The target is a DNA-binding protein.

Target sequence: MNPAADWLKQAERDLAAASDSAANGHHEWAAFQAQQCAEKAVKALVQALHGTVLGHAITEILRGLPTSVPVPATLFDNAYELDKVYVMGCYRNEFASGWPADYFTEKTSRELFAHAKQVLEFCRSQIP

Starting binder sequence: QSRVRTKIFEFKTEEDQLAFAKELLAELQRLYDSGDGSEDQVEEAQLIRFKENGIWKLRVWVIN

Predicted starting complex, target first:
């Protein structure tokens, strides 16, 4: 069993789901699926490095990586945008009515998809 | 205010590295789960095991 490969497979499925959700106008779901893709991708990388993560913040997972991992500076920008989606999801159930579905637009979901794809491709490139 | 700490521990054997990593992870998990906002609370943690120049090492990265 290869836990890193399992995480990567799940990440790829989440990205495909994000594309499907966006195509159907479900931009809230596309945003969350994009964030899940990236979170699983960075956890796959940590697993490939024989590590374990406590937490969900993609930016912090990347910041914690050994300096031998050549994380591009721009990847932190991608991760930052995706982290906002996770934070929003954590507080969703605390709103009396939830937050409106139109908070996420087609433009937003497309941008988050691209961010998640960049994170996934980087992590894949670092995992043998 | 969050603080970032990084430390590398060294071990003569992989067995000692694994045992220490397991105990440390359990303690970090406890501090992460407490959620009390104290200086001891863990917000994020990462442990990575590796071997360098014949020495077993554990890199520990923590945000309090």
């Amino acid at each position: 069993m290869n836990p890193a490969a399992d995480w990567l497979k799940q990440a790829e499925r989440d990205l495909a789901a994000a594309s499907d959700s966006a195509a159907n106008g479900h931009h809230e779901w596309a945003a969350f699926q994009a964030q899940q893709c990236a979170e699983k991708a960075v956890k796959a990388l940590v697993q490939a490095l024989h590590g374990t993560v406590l937490g969900h913040a993609i930016t912090e997972i990347l910041r914690g990586l050994p300096t031998s991992v050549p994380v591009p500076a721009t990847l932190f920008d991608n991760a930052y945008e995706l982290d906002k989606v996770y934070v929003m999801g954590c507080y969703r159930n605390e709103f009396a009515s939830g937050w409106p579905a139109d908070y996420f637009t087609e433009k937003t979901s497309r941008e988050l998809f691209a961010h998640a794809k960049q994170v996934l491709e980087f992590c894949r490139s670092q995992i043998p | 205010q969050s603080r970032v700490r990084t430390k590398i521990f060294e071990f003569k054997t992989e067995e000692d590295q694994l045992a220490f990593a397991k105990e440390l992870l359990a303690e970090l998990q406890r501090l992460y789960d407490s959620g009390d906002g104290s200086e001891d609370q863990v917000e994020e943690a990462q442990l990575i095991r590796f071997k360098e120049n014949g020495i077993w090492k554990l890199r520990v990265w923590v945000i309090n």

Every complex we will discuss was modeled, so the structures and binding outcomes are predictions, not measurements.

## Q29N+E43Q

We begin with binder Gln29, in the helix, which rested against target Leu54, and binder Glu43, in the second strand, which grazed it. Once Q29N+E43Q was made, the predicted interaction was undermined. The variant could not be placed reliably on the target. Perhaps the shorter asparagine no longer reached Leu54, but neither substitution was tested alone.

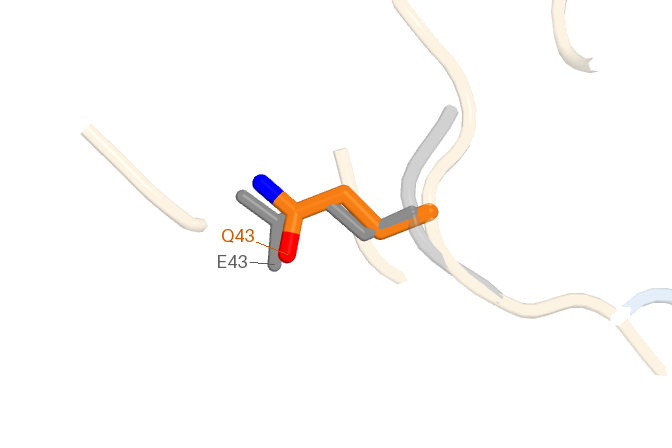
The E43Q site, with the old side chain gray and the new one orange; target residues, blue in close-ups, are too distant to appear here. Throughout, dashed lines are the polar contacts of just the one model drawn; the discussion ignores those that don't recur across predictions.

## Q46V+W61L+N64Q

Next came Q46V+W61L+N64Q. Binder Gln46, in the second strand, touched target Val46 and Gly64 and hydrogen-bonded to the target's Ile61 backbone. Binder Trp61, in the third strand, covered target Glu60, Arg63 and Gly64, while the binder's terminal Asn64 had no lasting contact. Predicted binding was enhanced, and all three substitutions were kept.

The valine sat against target Ile61 and Gly64, and the leucine against Arg63 and Gly64. Binder Ile48 gained target Val46 and Leu65, and binder Glu44 gained target Ala57, although binder Gln29 left target Leu54. Compact nonpolar side chains may have let the surfaces settle closer.

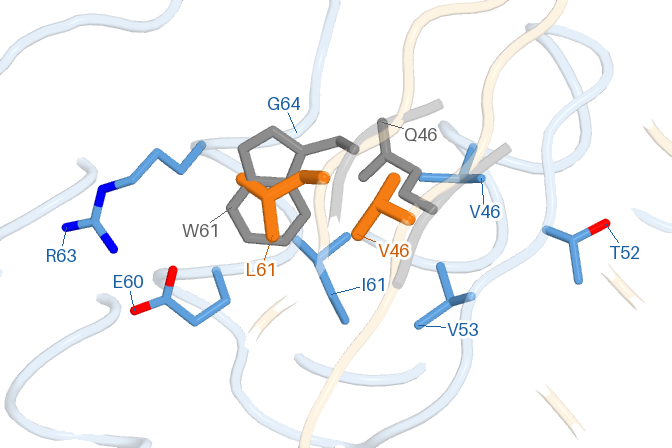
Q46V+W61L among target Val46, Glu60, Ile61, Arg63 and Gly64.

## V4T

Binder Val4, in the first strand, had no consistent contact with the target. With V4T, predicted binding came out about equal to that of the best design so far. Threonine found no steady partner either, and valine stayed.

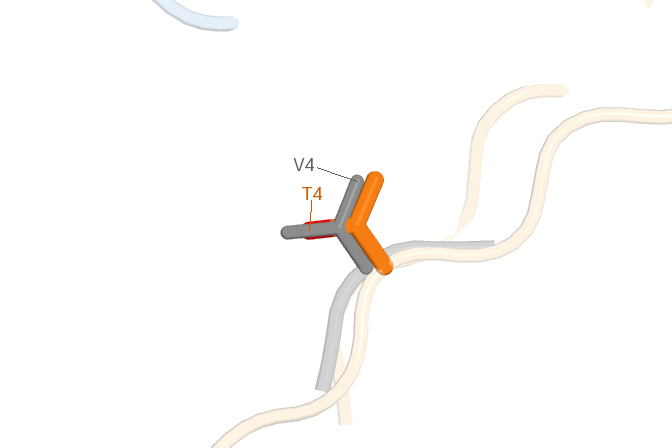
V4T, with no target residue near enough to draw.

## E23D

Glu23, in the binder's helix, likewise had no regular target contact. Once E23D was made, the modeled interaction was essentially preserved. Aspartate kept the charge and stayed out of the interface, which probably explains the result. It was not adopted.

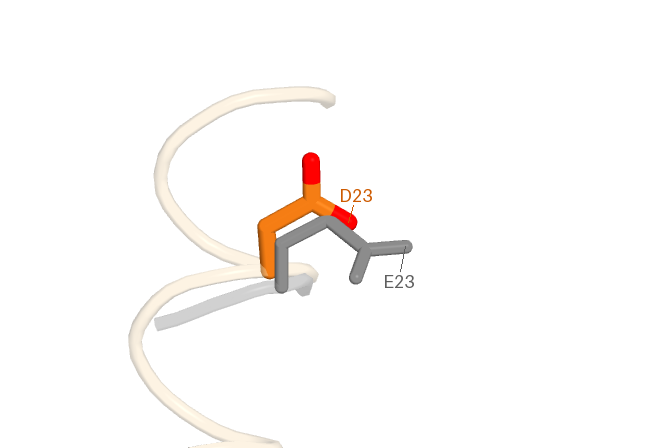
E23D, with no target residue close by.

## R49Y

Here we turn to R49Y. Binder Arg49, in the second strand, lay against target His50, their backbones joined by a hydrogen bond. Predicted binding was greatly diminished, and no dependable binding arrangement emerged. Tyrosine offers the same backbone groups, so its rigid ring or the loss of positive charge may have unsettled this end of the strand pairing.

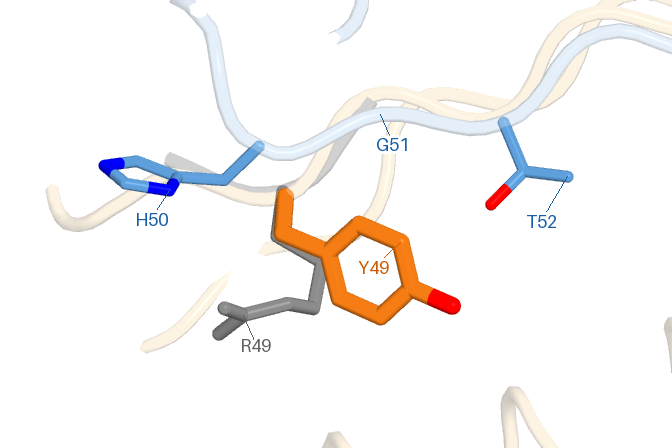
R49Y beside target His50, Gly51 and Thr52.

## L24K

Leu24, in the binder's helix, made no sustained target contact. With L24K, predicted binding came out stronger than for the best design so far, and lysine was carried forward. It did not engage the target either, so the contacts leave this gain unexplained.

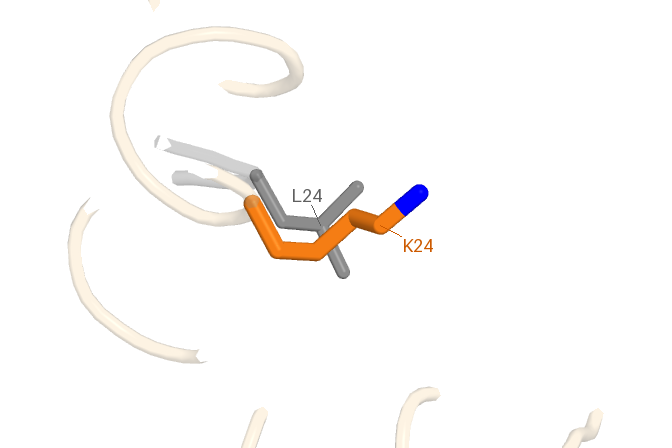
L24K, with the target too far away to show.

## L61E

Back in the third strand, binder Leu61 leaned on target Arg63 and Gly64. Once L61E was made, the predicted interaction was severely undermined. Glutamate kept both contacts and even hydrogen-bonded to the Gly64 backbone, but it brought a negative charge near target Glu60. Repulsion and the loss of nonpolar surface probably outweighed the new bond.

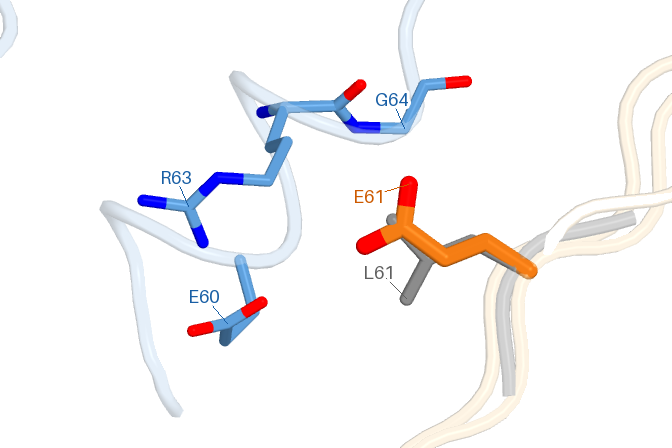
L61E facing target Glu60, Arg63 and Gly64.

## L61K

Now consider L61K, which replaced that same leucine over target Arg63 and Gly64. Computed binding was sharply diminished. Lysine formed a salt bridge with target Glu60 and still touched Arg63, but left Gly64. Binder Ile48 also lost target Val46, and binder Arg59 lost its bond to the target's Arg63 backbone. Since both charges fared badly, this site seems to need nonpolar packing more than an ion pair.

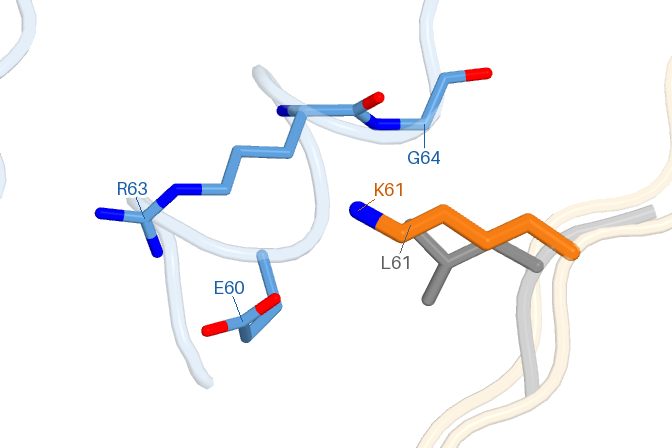
L61K alongside target Glu60, Arg63 and Gly64.

## V4Y+E44D+A45I

By now, binder Val4 grazed target Arg63. In the second strand, binder Glu44 touched target Gly55 and hydrogen-bonded to the His56 backbone, while binder Ala45 met target Leu54 through packing and a backbone hydrogen bond. With V4Y+E44D+A45I, predicted binding came out far weaker than for the best design so far. The complex was too uncertain to assign contacts. Branched isoleucine may have crowded the paired strands, though the other substitutions could also be responsible.

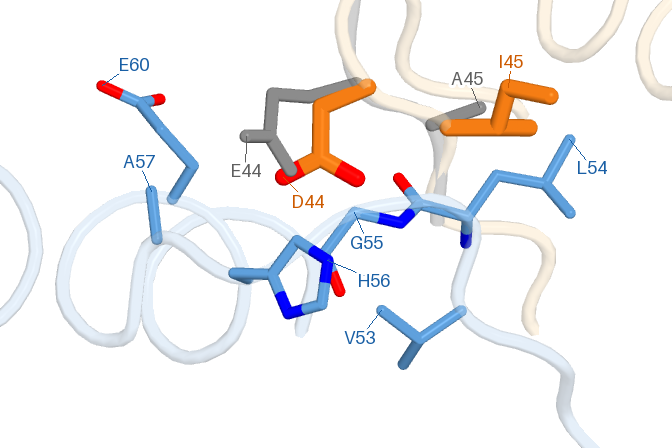
E44D+A45I, overlaid on the earlier design's pose, near target Leu54, Gly55, His56 and Ala57.

## V4T+I63N

Binder Val4 still brushed target Arg63, and binder Ile63, in the third strand, lay against target Glu60. Once V4T+I63N was made, the predicted interaction was strengthened, and both substitutions were retained.

Threonine hydrogen-bonded to target Glu60, which asparagine only skimmed. Binder Glu44 lost its bond to target His56, and binder Arg49 its packing against target His50. Polar neighbors plausibly suited the Glu60 carboxylate better. Remember that V4T alone changed little in an earlier design, so the new bond cannot simply take the credit.

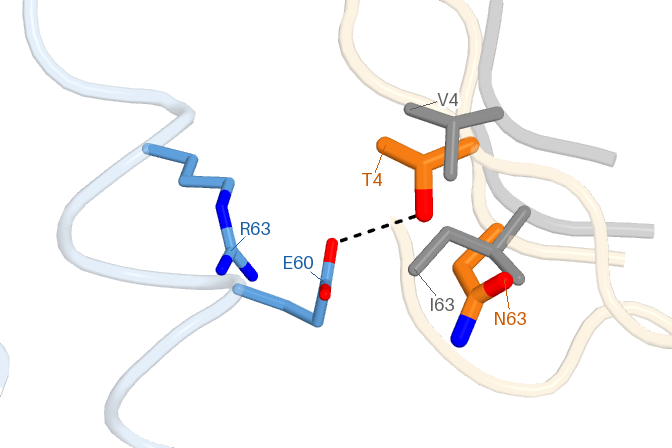
V4T+I63N near target Glu60 and Arg63.

## L25K+E43L+L47S

Our next variant was L25K+E43L+L47S. From the helix, binder Leu25 contacted target Thr52 and Leu54. In the binder's second strand, Glu43 brushed target Leu54 and Gly55, and binder Leu47 paired backbones with target Thr52. Predicted binding was diminished.

Serine kept the pairing and added a hydrogen bond to Thr52, and the new leucine remained peripheral. Lysine touched Thr52 but lost Leu54. Giving up two nonpolar side chains here may have cost more than the bond returned.

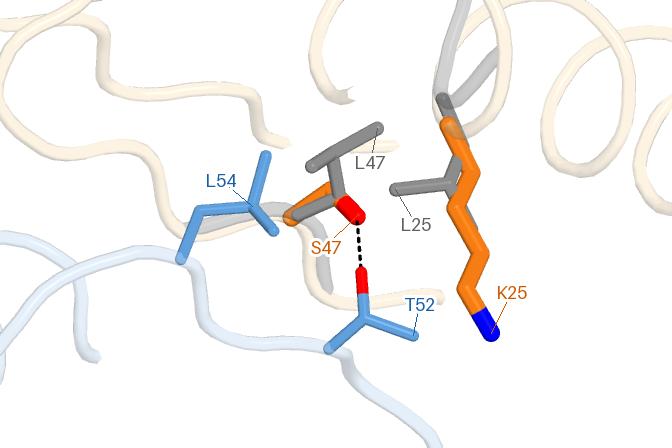
L25K+L47S with target Thr52 and Leu54.

## A45L

Binder Ala45 sat against target Leu54, bonded backbone to backbone. With A45L, modeled binding came out much weaker than for the best design so far. Leucine kept both interactions, and binder Glu44 gained bonds to the target's His56 and Ala57 backbones. However, binder Leu25 lost target Leu54, and binder Val46 lost target Val46. The extra bulk probably displaced the surrounding packing.

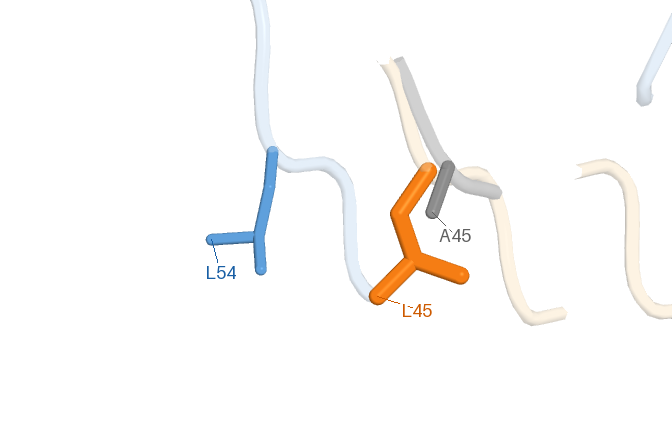
A45L next to target Leu54.

## Q29Y+E43D+V46L

At this stage, binder Gln29 again touched target Leu54, binder Glu43 skimmed target Leu54 and Gly55, and binder Val46 nestled among target Val46, Ile61 and Gly64. Once Q29Y+E43D+V46L was made, the computed interaction was badly undermined. Tyrosine and aspartate kept their predecessors' contacts, but leucine lost target Ile61, and binder Arg59 lost its bond to the target's Arg63 backbone. Leucine's shape may have fitted poorly, although its effect was not isolated.

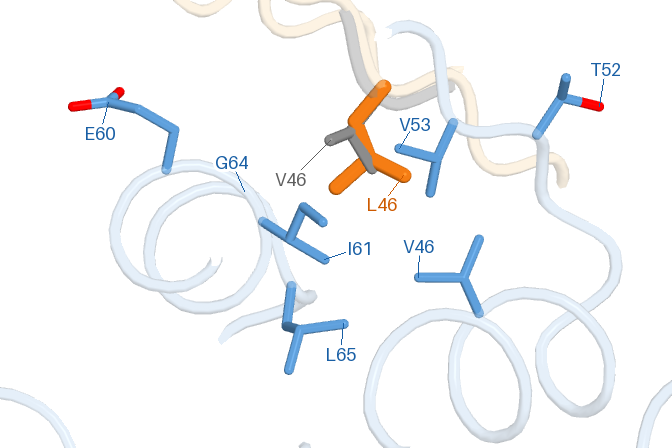
V46L among target Val46, Ile61, Gly64 and Leu65.

## V46A

Here V46A was examined alone, trimming the binder valine that met target Val46, Ile61 and Gly64. Predicted binding was greatly diminished. Alanine only grazed target Thr52, Val53 and Gly64. Binder Gln29 lost target Leu54, while binder Glu44 gained bonds to the target's His56 and Ala57 backbones. Alanine was probably too small to fill this nonpolar hollow.

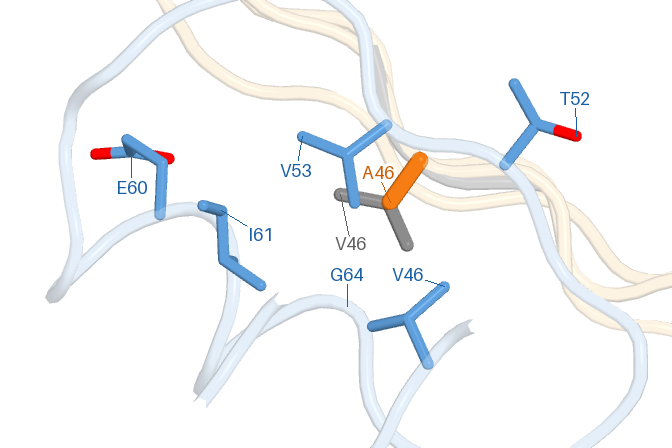
V46A with target Val46, Thr52, Val53, Ile61 and Gly64.

## T4V+K24L+L61W

This variant restored three starting residues. Binder Thr4 had been hydrogen-bonded to target Glu60, binder Lys24 had no steady partner, and binder Leu61 touched target Arg63 and Gly64. With T4V+K24L+L61W, predicted binding came out weaker than for the best design so far.

The threonine's bond vanished, and tryptophan spread across target Glu60, Arg63 and Gly64. Binder Glu44 sat near the like charge of target Glu60, and binder Tyr32, Ile48 and Arg59 lost contacts with target Leu54, Leu65 and Arg63, respectively. The large ring may have shifted the fit, but the three effects cannot be separated.

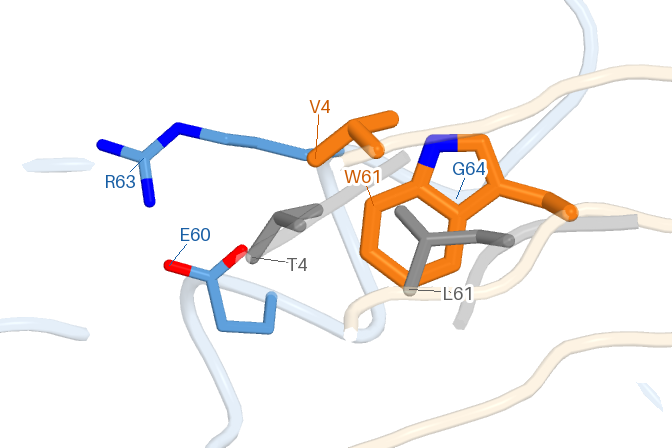
T4V+L61W beside target Glu60, Arg63 and Gly64.

## E44Q+L47F+R59E

Binder Glu44 lay against target Gly55, Ala57 and Glu60, and binder Leu47 paired with target Thr52. From the third strand, binder Arg59 hydrogen-bonded to the backbones of target Arg63, Gly64 and Leu65. Once E44Q+L47F+R59E was made, the predicted interaction was heavily undermined.

Glutamine added bonds to the target's Leu54, His56 and Ala57 backbones, and phenylalanine kept the pairing. The new glutamate only brushed the target, and the two Val46 residues parted. A likely contributor is that glutamate, unlike arginine, cannot donate side-chain hydrogen bonds to backbone carbonyls.

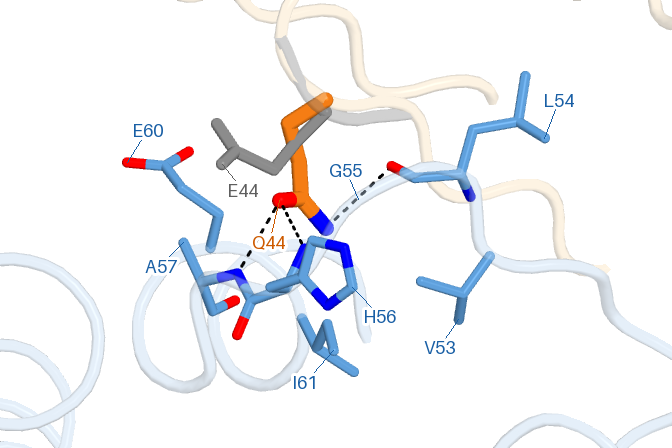
E44Q near target Leu54, Gly55, His56, Ala57 and Glu60.

## L25F+L28K+V46I

Now take L25F+L28K+V46I. In the helix, binder Leu25 touched target Thr52 and Leu54, and binder Leu28 grazed the latter. Binder Val46 contacted target Val46, Ile61 and Gly64. Predicted binding was steeply diminished, and the binder had no reliable placement. Added bulk or a charge near target Leu54 could have disrupted the fit, but there were no trustworthy contacts to tell us.

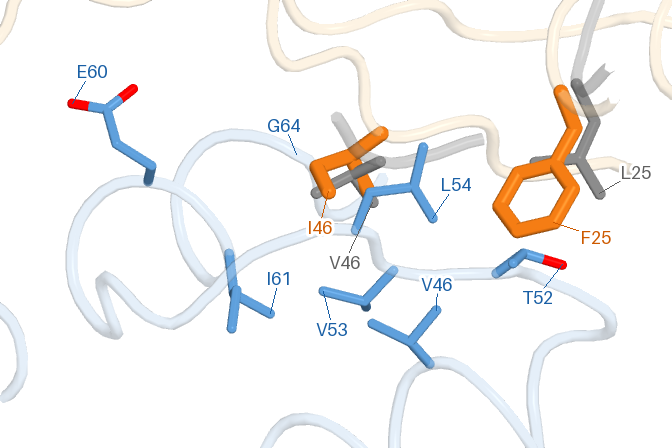
L25F+V46I, overlaid on the earlier design's pose, near target Val46, Thr52, Leu54, Ile61 and Gly64.

## What the predictions favored

The best design overall came from the V4T+I63N variant and carried V4T+L24K+Q46V+W61L+I63N+N64Q. It was predicted to bind far better than the start, with a confidently modeled interface.

Final binder sequence: QSRTRTKIFEFKTEEDQLAFAKEKLAELQRLYDSGDGSEDQVEEAVLIRFKENGIWKLRVLVNQ

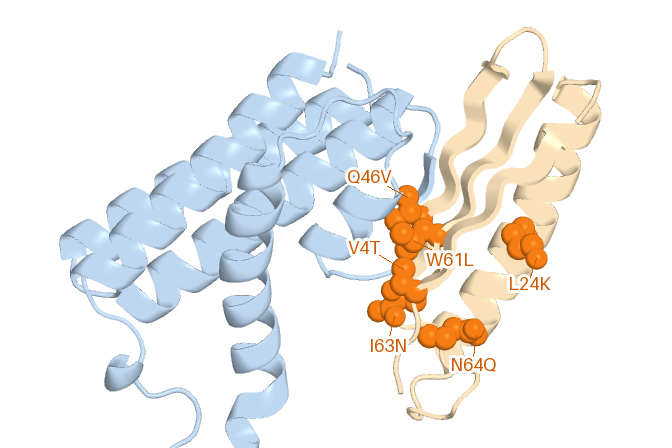
The whole final complex, with the target pale blue, the binder pale orange and side chains that differ from the start as orange spheres.

So what should you take away? The predictions favored a binder strand pairing its backbone at positions 45, 47 and 49 with target Leu54, Thr52 and His50, with a small alanine at 45 and arginine rather than tyrosine at 49. They favored fitted nonpolar side chains: binder Val46 and Ile48 against the patch around target Val46, and binder Leu61 over target Arg63 and Gly64. The binder's helix covered target Leu54 with Leu25, Gln29 and Tyr32, while binder Glu44 lay along target Gly55 and Ala57. Combined substitutions also suggested keeping a hydrogen-bond donor, arginine, at binder position 59, and neutral polar residues at 4 and 63, near target Glu60.

The predictions argued against bulk at binder position 45, shrinking position 46 or probably enlarging it, and either charge at 61. Above all, they favored preserving close packing over trading it for another hydrogen bond or salt bridge.